Substitutions in a minibinder against a DUF6194 domain-containing protein

The starting design was a helical minibinder of 65 residues, and it had no reliably predicted way of sitting on its target, a DUF6194 domain-containing protein. All structures and binding changes described here were computed, not observed in experiments.

Target sequence: MTIDEITDFVSALEGVLAVRPGPGDGSPEIGWGDTFFYHAPDGVVPTAAQPFATIVTKDHPGDAASRLDRPDTFRVNVAAGREEFIRRTGRAPRDPAAGGDPGAGDTVLAHPVYGSLGWLAVVNPGRRTDTALRELLRHAHHLARARHDRRRGTATGDGGPQG

Starting design: MKREEVIEEFKKLAKEALKKDKSPFAYNYYHQKLQKFLIENIDEDDVDEYEDLAAELFEEVKKEL

This is the structural model for those sequences.
Amino acid sequence: MTIDEITDFVSALEGVLAVRPGPGDGSPEIGWGDTFFYHAPDGVVPTAAQPFATIVTKDHPGDAASRLDRPDTFRVNVAAGREEFIRRTGRAPRDPAAGGDPGAGDTVLAHPVYGSLGWLAVVNPGRRTDTALRELLRHAHHLARARHDRRRGTATGDGGPQG
Amino acid sequence: MKREEVIEEFKKLAKEALKKDKSPFAYNYYHQKLQKFLIENIDEDDVDEYEDLAAELFEEVKKEL
Repeated sequence: MTIDEITDFVSALEGVLAVRPGPGDGSPEIGWGDTFFYHAPDGVVPTAAQPFATIVTKDHPGDAASRLDRPDTFRVNVAAGREEFIRRTGRAPRDPAAGGDPGAGDTVLAHPVYGSLGWLAVVNPGRRTDTALRELLRHAHHLARARHDRRRGTATGDGGPQG
Repeated sequence: MKREEVIEEFKKLAKEALKKDKSPFAYNYYHQKLQKFLIENIDEDDVDEYEDLAAELFEEVKKEL
């Protein structure tokens, strides 16, 4: 899948807001050219939620093990949650990793930094990961939507005009 | 680690982030510090629950300031 194909697929999911930070929007420059996917049915970047998936196109300070500064290289990061992380990797997020190359393409791997929090990553998704990546993105979206509905129910119910 | 001690730490981090950054991106500062705390102090089985708590506490602290 290309960056545009992933963006189209994820943006078609219910209530998804795709954000691509750039100059003049108040975002940090290091994030310019990346894509962030939120469950945000009101169309506004959430002030108290993380994206459920991201696409990064370059190495970041403290996050260079995937070697994304190679030509035509990007990584899709997915907040898979503990259960899906275990299903895909065969280990809990904080268990010792078996090793391998975090920069290996077209492979579902633990995120090299946030794997301990249940994030998975795919560098340059291709035929081997096409089905798995679509399933992971749907699953992460489901979790984000469920989280949003729990928090909205709590906050909206408390702040509603009459209950 | 006791839940009450975690709540205290999350509120402290939220106050620090909100004093440092008045933009809509203040949560990013908060979350960066939270990630380290979660890895070091919170059982991985509980991470999702504490991520939810952290979001609730951030909004609570924001309303107080």

The first mutant was Gln35Arg/Phe58Leu, in binder helices 2 and 3 respectively. Without a settled starting pose, neither old residue could be assigned contacts. The predicted affinity conferred by the pair exceeded that of the starting design. Arg35 hydrogen-bonded to target Gln50 and lay against target Tyr114 and Leu117, while Leu58 rested on target Thr47. Arginine has a long aliphatic stem and a polar tip, which may have suited this mixed surface, but either substitution could have driven the gain. This mutant became the running best.

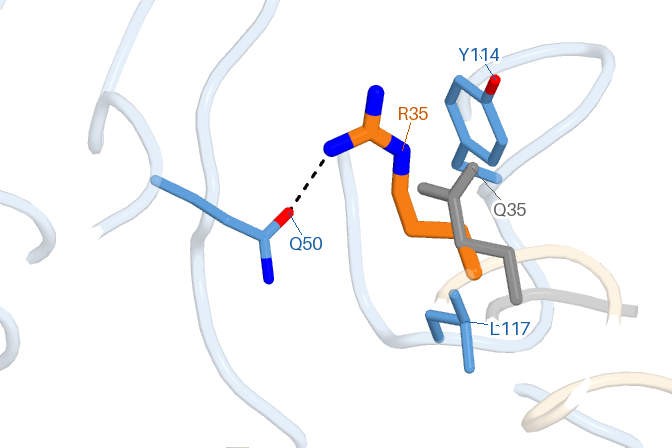
Gln35Arg beside target Gln50, Tyr114 and Leu117, with the old side chain in gray, the new one in orange and target residues in blue. Only one of the repeated predictions is pictured each time, with dashes for its possible hydrogen bonds; some don't hold up in repeat predictions, and the text doesn't count them.

Tyr27Phe/Asp52Gln changed a helix 2 tyrosine that hydrogen-bonded to target Tyr38 and touched Val45 and Thr47, and a helix 3 aspartate paired with target Arg147 and Arg150. Introducing both gave no real shift in predicted binding. Phe27 kept only Thr47, Gln52 grazed target Arg151, and binder Asp48 and Glu51 lost their salt bridges to Arg147. New packing of binder Asn28 on target Phe36 may have compensated, though the contacts did not fully explain the tolerance. Neither substitution was kept.

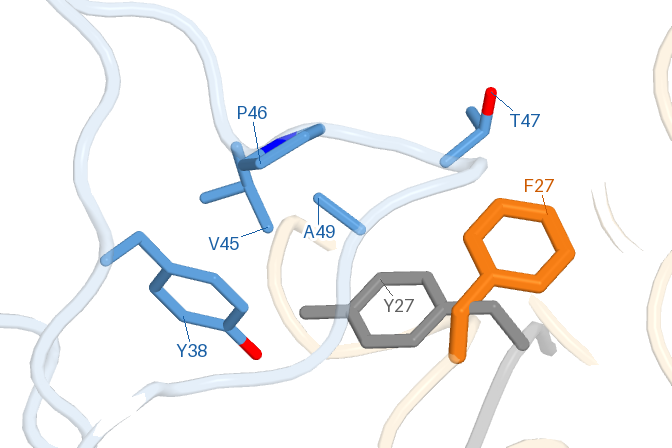
Tyr27Phe with target Tyr38, Val45, Pro46, Thr47 and Ala49.

In Ile42Thr/Glu59His, the old isoleucine sat in the loop between helices 2 and 3, its backbone hydrogen-bonded to target Arg94. The glutamate, in helix 3, hydrogen-bonded to target Thr47 and leaned on Ala48. Were the pair adopted, the target would be expected to be held more weakly than by the running best. The mutant could no longer be placed on the target with confidence, so there were no new contacts to read. A more polar loop or the loss of the Thr47 bond might have been responsible, and both substitutions were dropped.

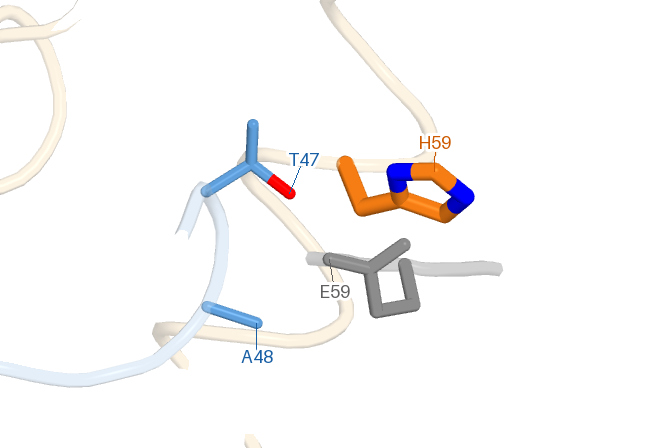
Glu59His with target Thr47 and Ala48.

Glu56Asp shortened a helix 3 side chain that had no lasting contact with the target. This substitution tended to improve modelled binding over the running best. Asp56 formed a salt bridge with target Arg151. Since the charge was unchanged, the benefit probably came from geometry: with one methylene fewer, aspartate has less freedom to move and may have held its carboxylate where the arginine could meet it. Asp56 was carried forward.

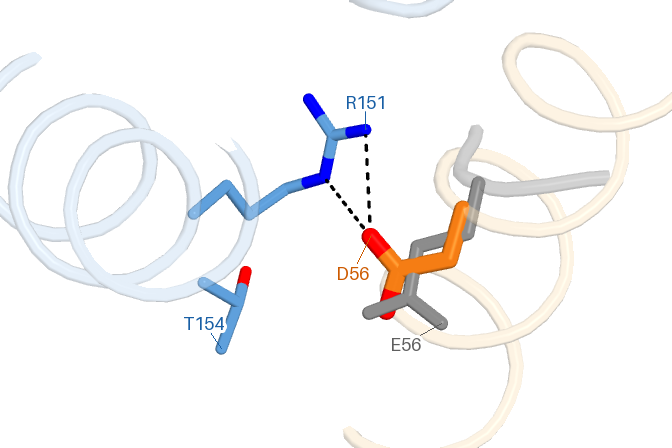
Glu56Asp with target Arg151 and Thr154.

Ile39Thr/Glu59Lys replaced a helix 2 isoleucine nestled against target Tyr114 and Leu117, and reversed the charge of a residue touching target Ala48. The computed affinity of this mutant trailed that of the running best. Thr39 hydrogen-bonded to target Ser116 in place of the hydrophobic contacts, while Lys59 stayed on Ala48. Binder Ser23 and Tyr27 gained packing, but Leu58 came off target Thr47. Trading nonpolar contact for a polar bond was a plausible cost, although the charge reversal could also have mattered. The pair was set aside.

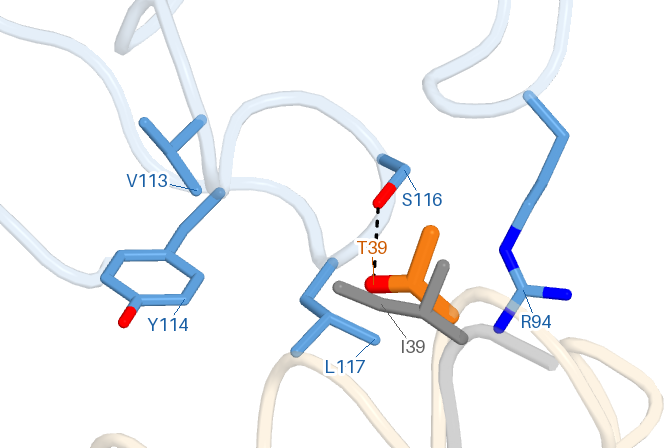
Ile39Thr with target Tyr114, Ser116 and Leu117.

Glu44Ala truncated a helix 3 residue that formed a salt bridge with target Arg82, lay along target Arg94 and hydrogen-bonded to its backbone. Introducing it brought a decline in predicted binding. Ala44 only brushed Arg94, and farther along the helix Asp48 and Glu51 lost their salt bridges to target Arg147. The small side chain apparently gave up contacts with nothing in return, perhaps loosening helix 3 as a whole. The running best kept Glu44.

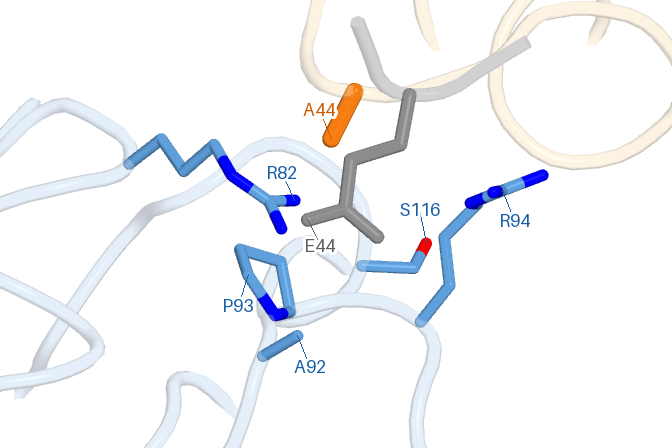
Glu44Ala with target Arg82, Pro93 and Arg94.

Glu51Gln/Leu58Ser altered helix 3, where Glu51 paired with target Arg147 and Leu58 covered target Thr47 and Ala48. With these adopted, the target was predicted to be held about as tightly as by the running best. Gln51 hydrogen-bonded to target Gln50, and Ser58 scarcely reached Ala48. The new bond may have offset the losses, or neither old contact was worth much. The running best stood.

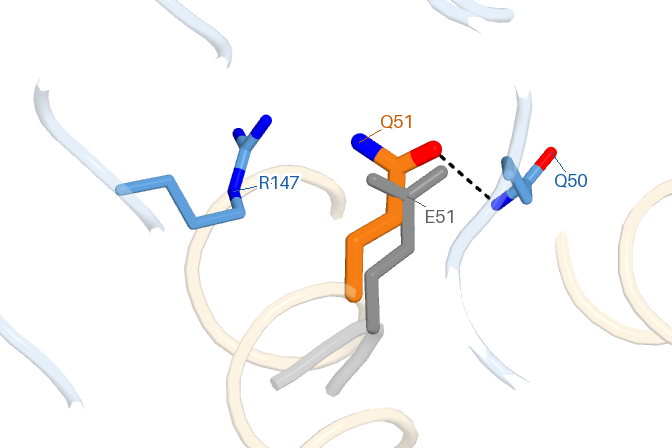
Glu51Gln with target Gln50 and Arg147.

Asp43Ser removed a charge from a binder loop residue in glancing contact with target Arg94. It tended to leave computed binding alone. Ser43 touched Arg94 just as lightly, which suggested that the aspartate had gained little from being near a positive side chain without pairing with it. The substitution was not kept.

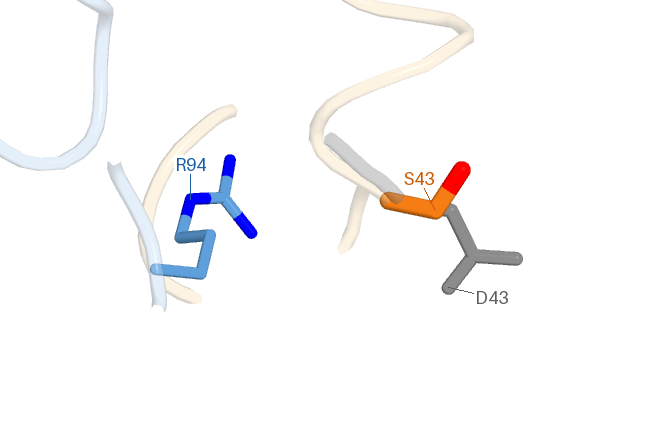
Asp43Ser with target Arg94.

Glu44Ile put a branched hydrophobic side chain in place of the glutamate that engaged target Arg82 and Arg94. The predicted affinity it conferred roughly equalled that of the running best. The binder shifted, and Ile44 hydrogen-bonded to Arg94 through its backbone. Binder Arg35 left target Gln50 and Tyr114 for the backbone of Ala48, binder His31 and Gln32 picked up Ala48 and Tyr114 respectively, and binder Leu38 lost its backbone bond to Arg94. The Glu44 salt bridge thus seemed dispensable when other contacts formed, as they had not with alanine. Glu44 was retained.

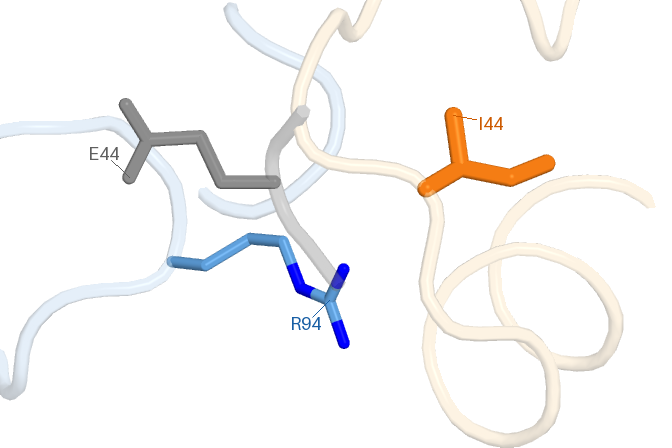
Glu44Ile with target Arg94, the old binder superimposed on the new pose.

Arg35Asn/Ile39Leu changed helix 2 residues that both lay against target Tyr114 and Leu117, with Arg35 also bonded to target Gln50. Introducing them lowered modelled binding relative to the running best. Asn35 kept the same partners, but Leu39 rested on target Ser116 instead. Binder Asp48 lost its bridge to target Arg147, while Asp52 gained a backbone bond to target Arg151. As with threonine, position 39 had left the hydrophobic patch, hinting that the shape of isoleucine mattered, though neither mutant tested it alone. The pair was discarded.

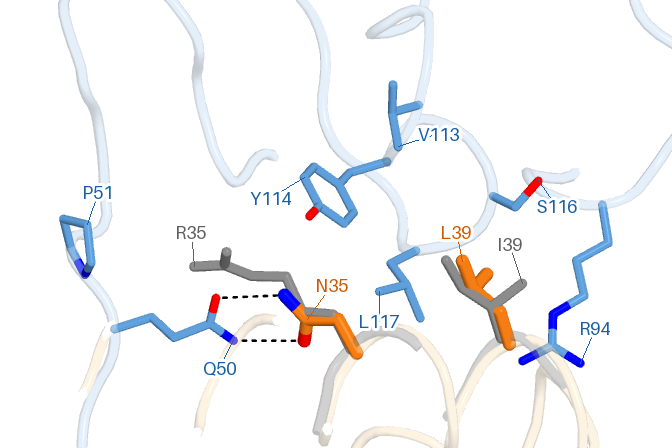
Arg35Asn/Ile39Leu with target Gln50, Tyr114, Ser116 and Leu117.

Tyr27Leu/Glu51Leu replaced the tyrosine, which by now touched target Pro46 and hydrogen-bonded to Thr47, and the glutamate paired with target Arg147. Were both adopted, the target would be expected to be held about equally tightly. Leu27 contacted target Val45 and Thr47, and Leu51 lay against target Gln50 and Arg147. Nonpolar packing seemed able to stand in for the polar bonds, and again the charge at position 51 appeared optional. The running best was unchanged.

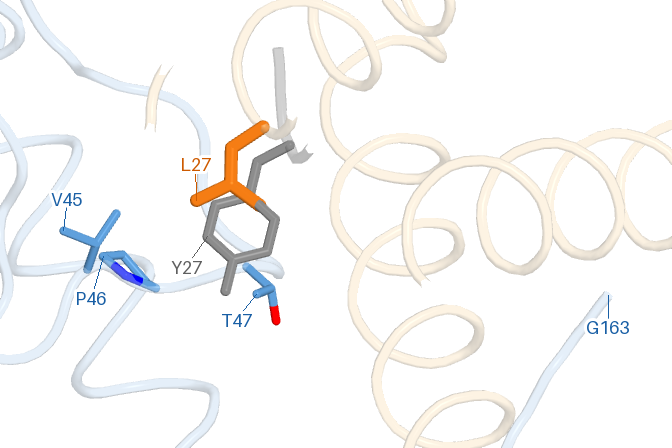
Tyr27Leu with target Val45, Pro46 and Thr47.

Tyr27Phe/Ile42Leu took the hydroxyl off the ring beside target Pro46 and Thr47, and reshaped the loop residue bonded to target Arg94. The pair tended to leave predicted binding where it was. Phe27 only skimmed Thr47, while Leu42 kept the backbone bond, which needs no particular side chain. The pose moved: binder Tyr29 reached target Phe36 and His60, and Gln32 reached target Tyr114, but Arg35 lost target Gln50 and Tyr114, and Leu38 lost Arg94. Gains and losses probably cancelled, and the mutant was not carried forward.

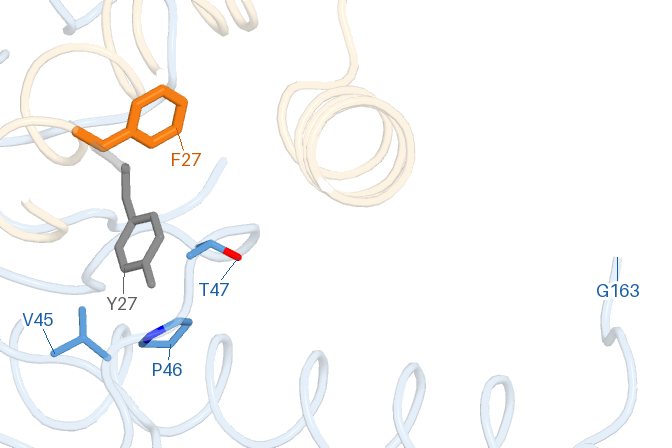
Tyr27Phe with target Val45, Pro46 and Thr47.

Tyr27Asn/Arg35Met changed the same tyrosine on target Pro46 and Thr47, along with the arginine spanning target Gln50, Tyr114 and Leu117. The modelled affinity conferred by the pair fell short of the running best. Asn27 hydrogen-bonded to the Pro46 backbone but lacked the ring's packing. Met35 kept the hydrophobic contacts and added target Trp119, yet made no bond to Gln50. Together with the asparagine at 35, this suggested that the position benefited from both length and a polar tip, although each came with a second substitution. Neither change was kept.

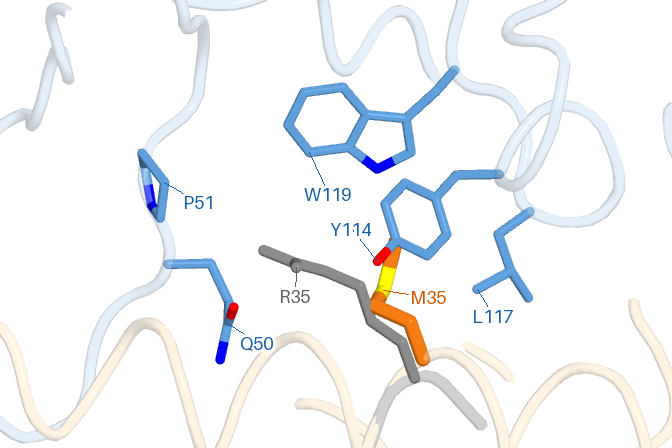
Arg35Met with target Gln50, Tyr114, Leu117 and Trp119.

Phe25Trp/Asp43Pro enlarged a helix 2 ring lying on the target loop of Pro21, Asp25, Gly26, Ser27 and Pro28, and replaced the aspartate that grazed target Arg94. Introducing the pair gave an improvement in predicted binding. Trp25 covered most of the same loop and extended to target Phe36, while Pro43 still hardly met Arg94. Binder Glu59 gained a hydrogen bond to target Thr47, and Glu44 lost its bond to the Arg94 backbone. The broader indole may have buried more surface, or proline may have stiffened the binder loop. Both entered the running best.

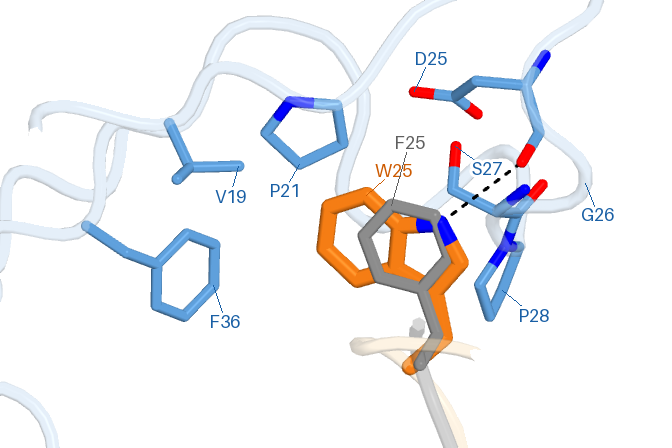
Phe25Trp with target Val19, Pro21, Asp25, Gly26, Ser27, Pro28 and Phe36.

Tyr27Gly removed a side chain whose only partner at this stage was target Thr47. With it adopted, the target was predicted to be held more tightly than by the running best. Gly27 made almost no contact, but binder His31 and Glu44 hydrogen-bonded to the backbones of target Ala48 and Arg94 respectively, and Asp52 settled against target Arg147. Binder Trp25 and Asn28 lost target Phe36, and Glu59 lost its Thr47 bond. Glycine usually costs helix stability, so the gain perhaps came from room to reseat the binder, which the earlier, larger replacements would not have offered. Gly27 was carried forward.

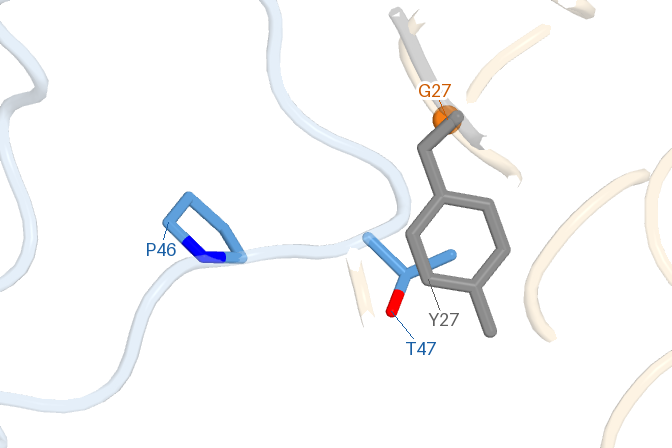
Tyr27Gly with target Pro46 and Thr47.

Asn28Tyr/His31Phe changed helix 2, where Asn28 just reached target Tyr38, and His31 bonded to the backbone of target Ala48 and touched Ala49 and Gln50. The pair tended to improve computed binding over the running best. Tyr28 lay against target Pro28 and Phe36, Phe31 covered Ala48, Ala49 and Gln50, and binder Tyr29 also met Pro28. Wider aromatic packing probably outweighed the lost hydrogen bond, though the share of each substitution was unknown. Both were kept.

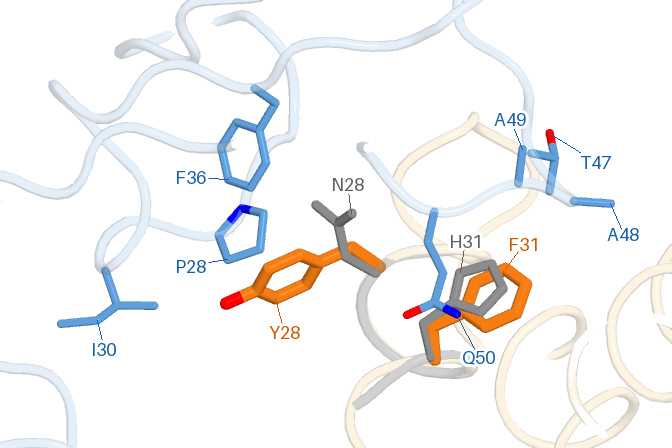
Asn28Tyr/His31Phe with target Pro28, Phe36, Ala48, Ala49 and Gln50.

The overall best design was therefore Phe25Trp/Tyr27Gly/Asn28Tyr/His31Phe/Gln35Arg/Asp43Pro/Glu56Asp/Phe58Leu. It was predicted to bind far better than the starting design, with a confidently modelled interface.

Final design: MKREEVIEEFKKLAKEALKKDKSPWAGYYYFQKLRKFLIENIPEDDVDEYEDLAADLLEEVKKEL

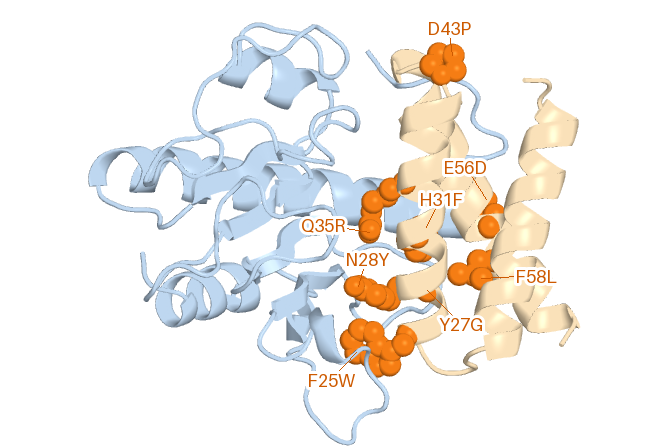
The final complex, with the target in pale blue, the binder in pale orange and side chains that differ from the start as orange spheres.

The predictions favored a binder with an aromatic face on helix 2: Trp25, Tyr28 and Tyr29 around target Pro28 and its neighbours, and Phe31 over target Ala48 to Gln50, with glycine rather than tyrosine at 27. Farther along, they favored the long, polar-tipped Arg35 and the hydrophobic Ile39 by target Leu117, with the backbones of Leu38 and Ile42 bonded to target Arg94. On helix 3 the favored design set acids against the target's arginines, with Glu44 and Asp45 at Arg82, Asp48 and Asp52 at Arg147, Asp52 also at Arg150, and the short Asp56 at Arg151. Binder positions 43, 51, 52 and 58 tolerated change, so not every salt bridge appeared essential. The predictions argued against alanine at 44 and, less certainly because the substitutions came in pairs, against replacing Arg35 or Ile39, making position 42 polar, or giving up the acid at 59.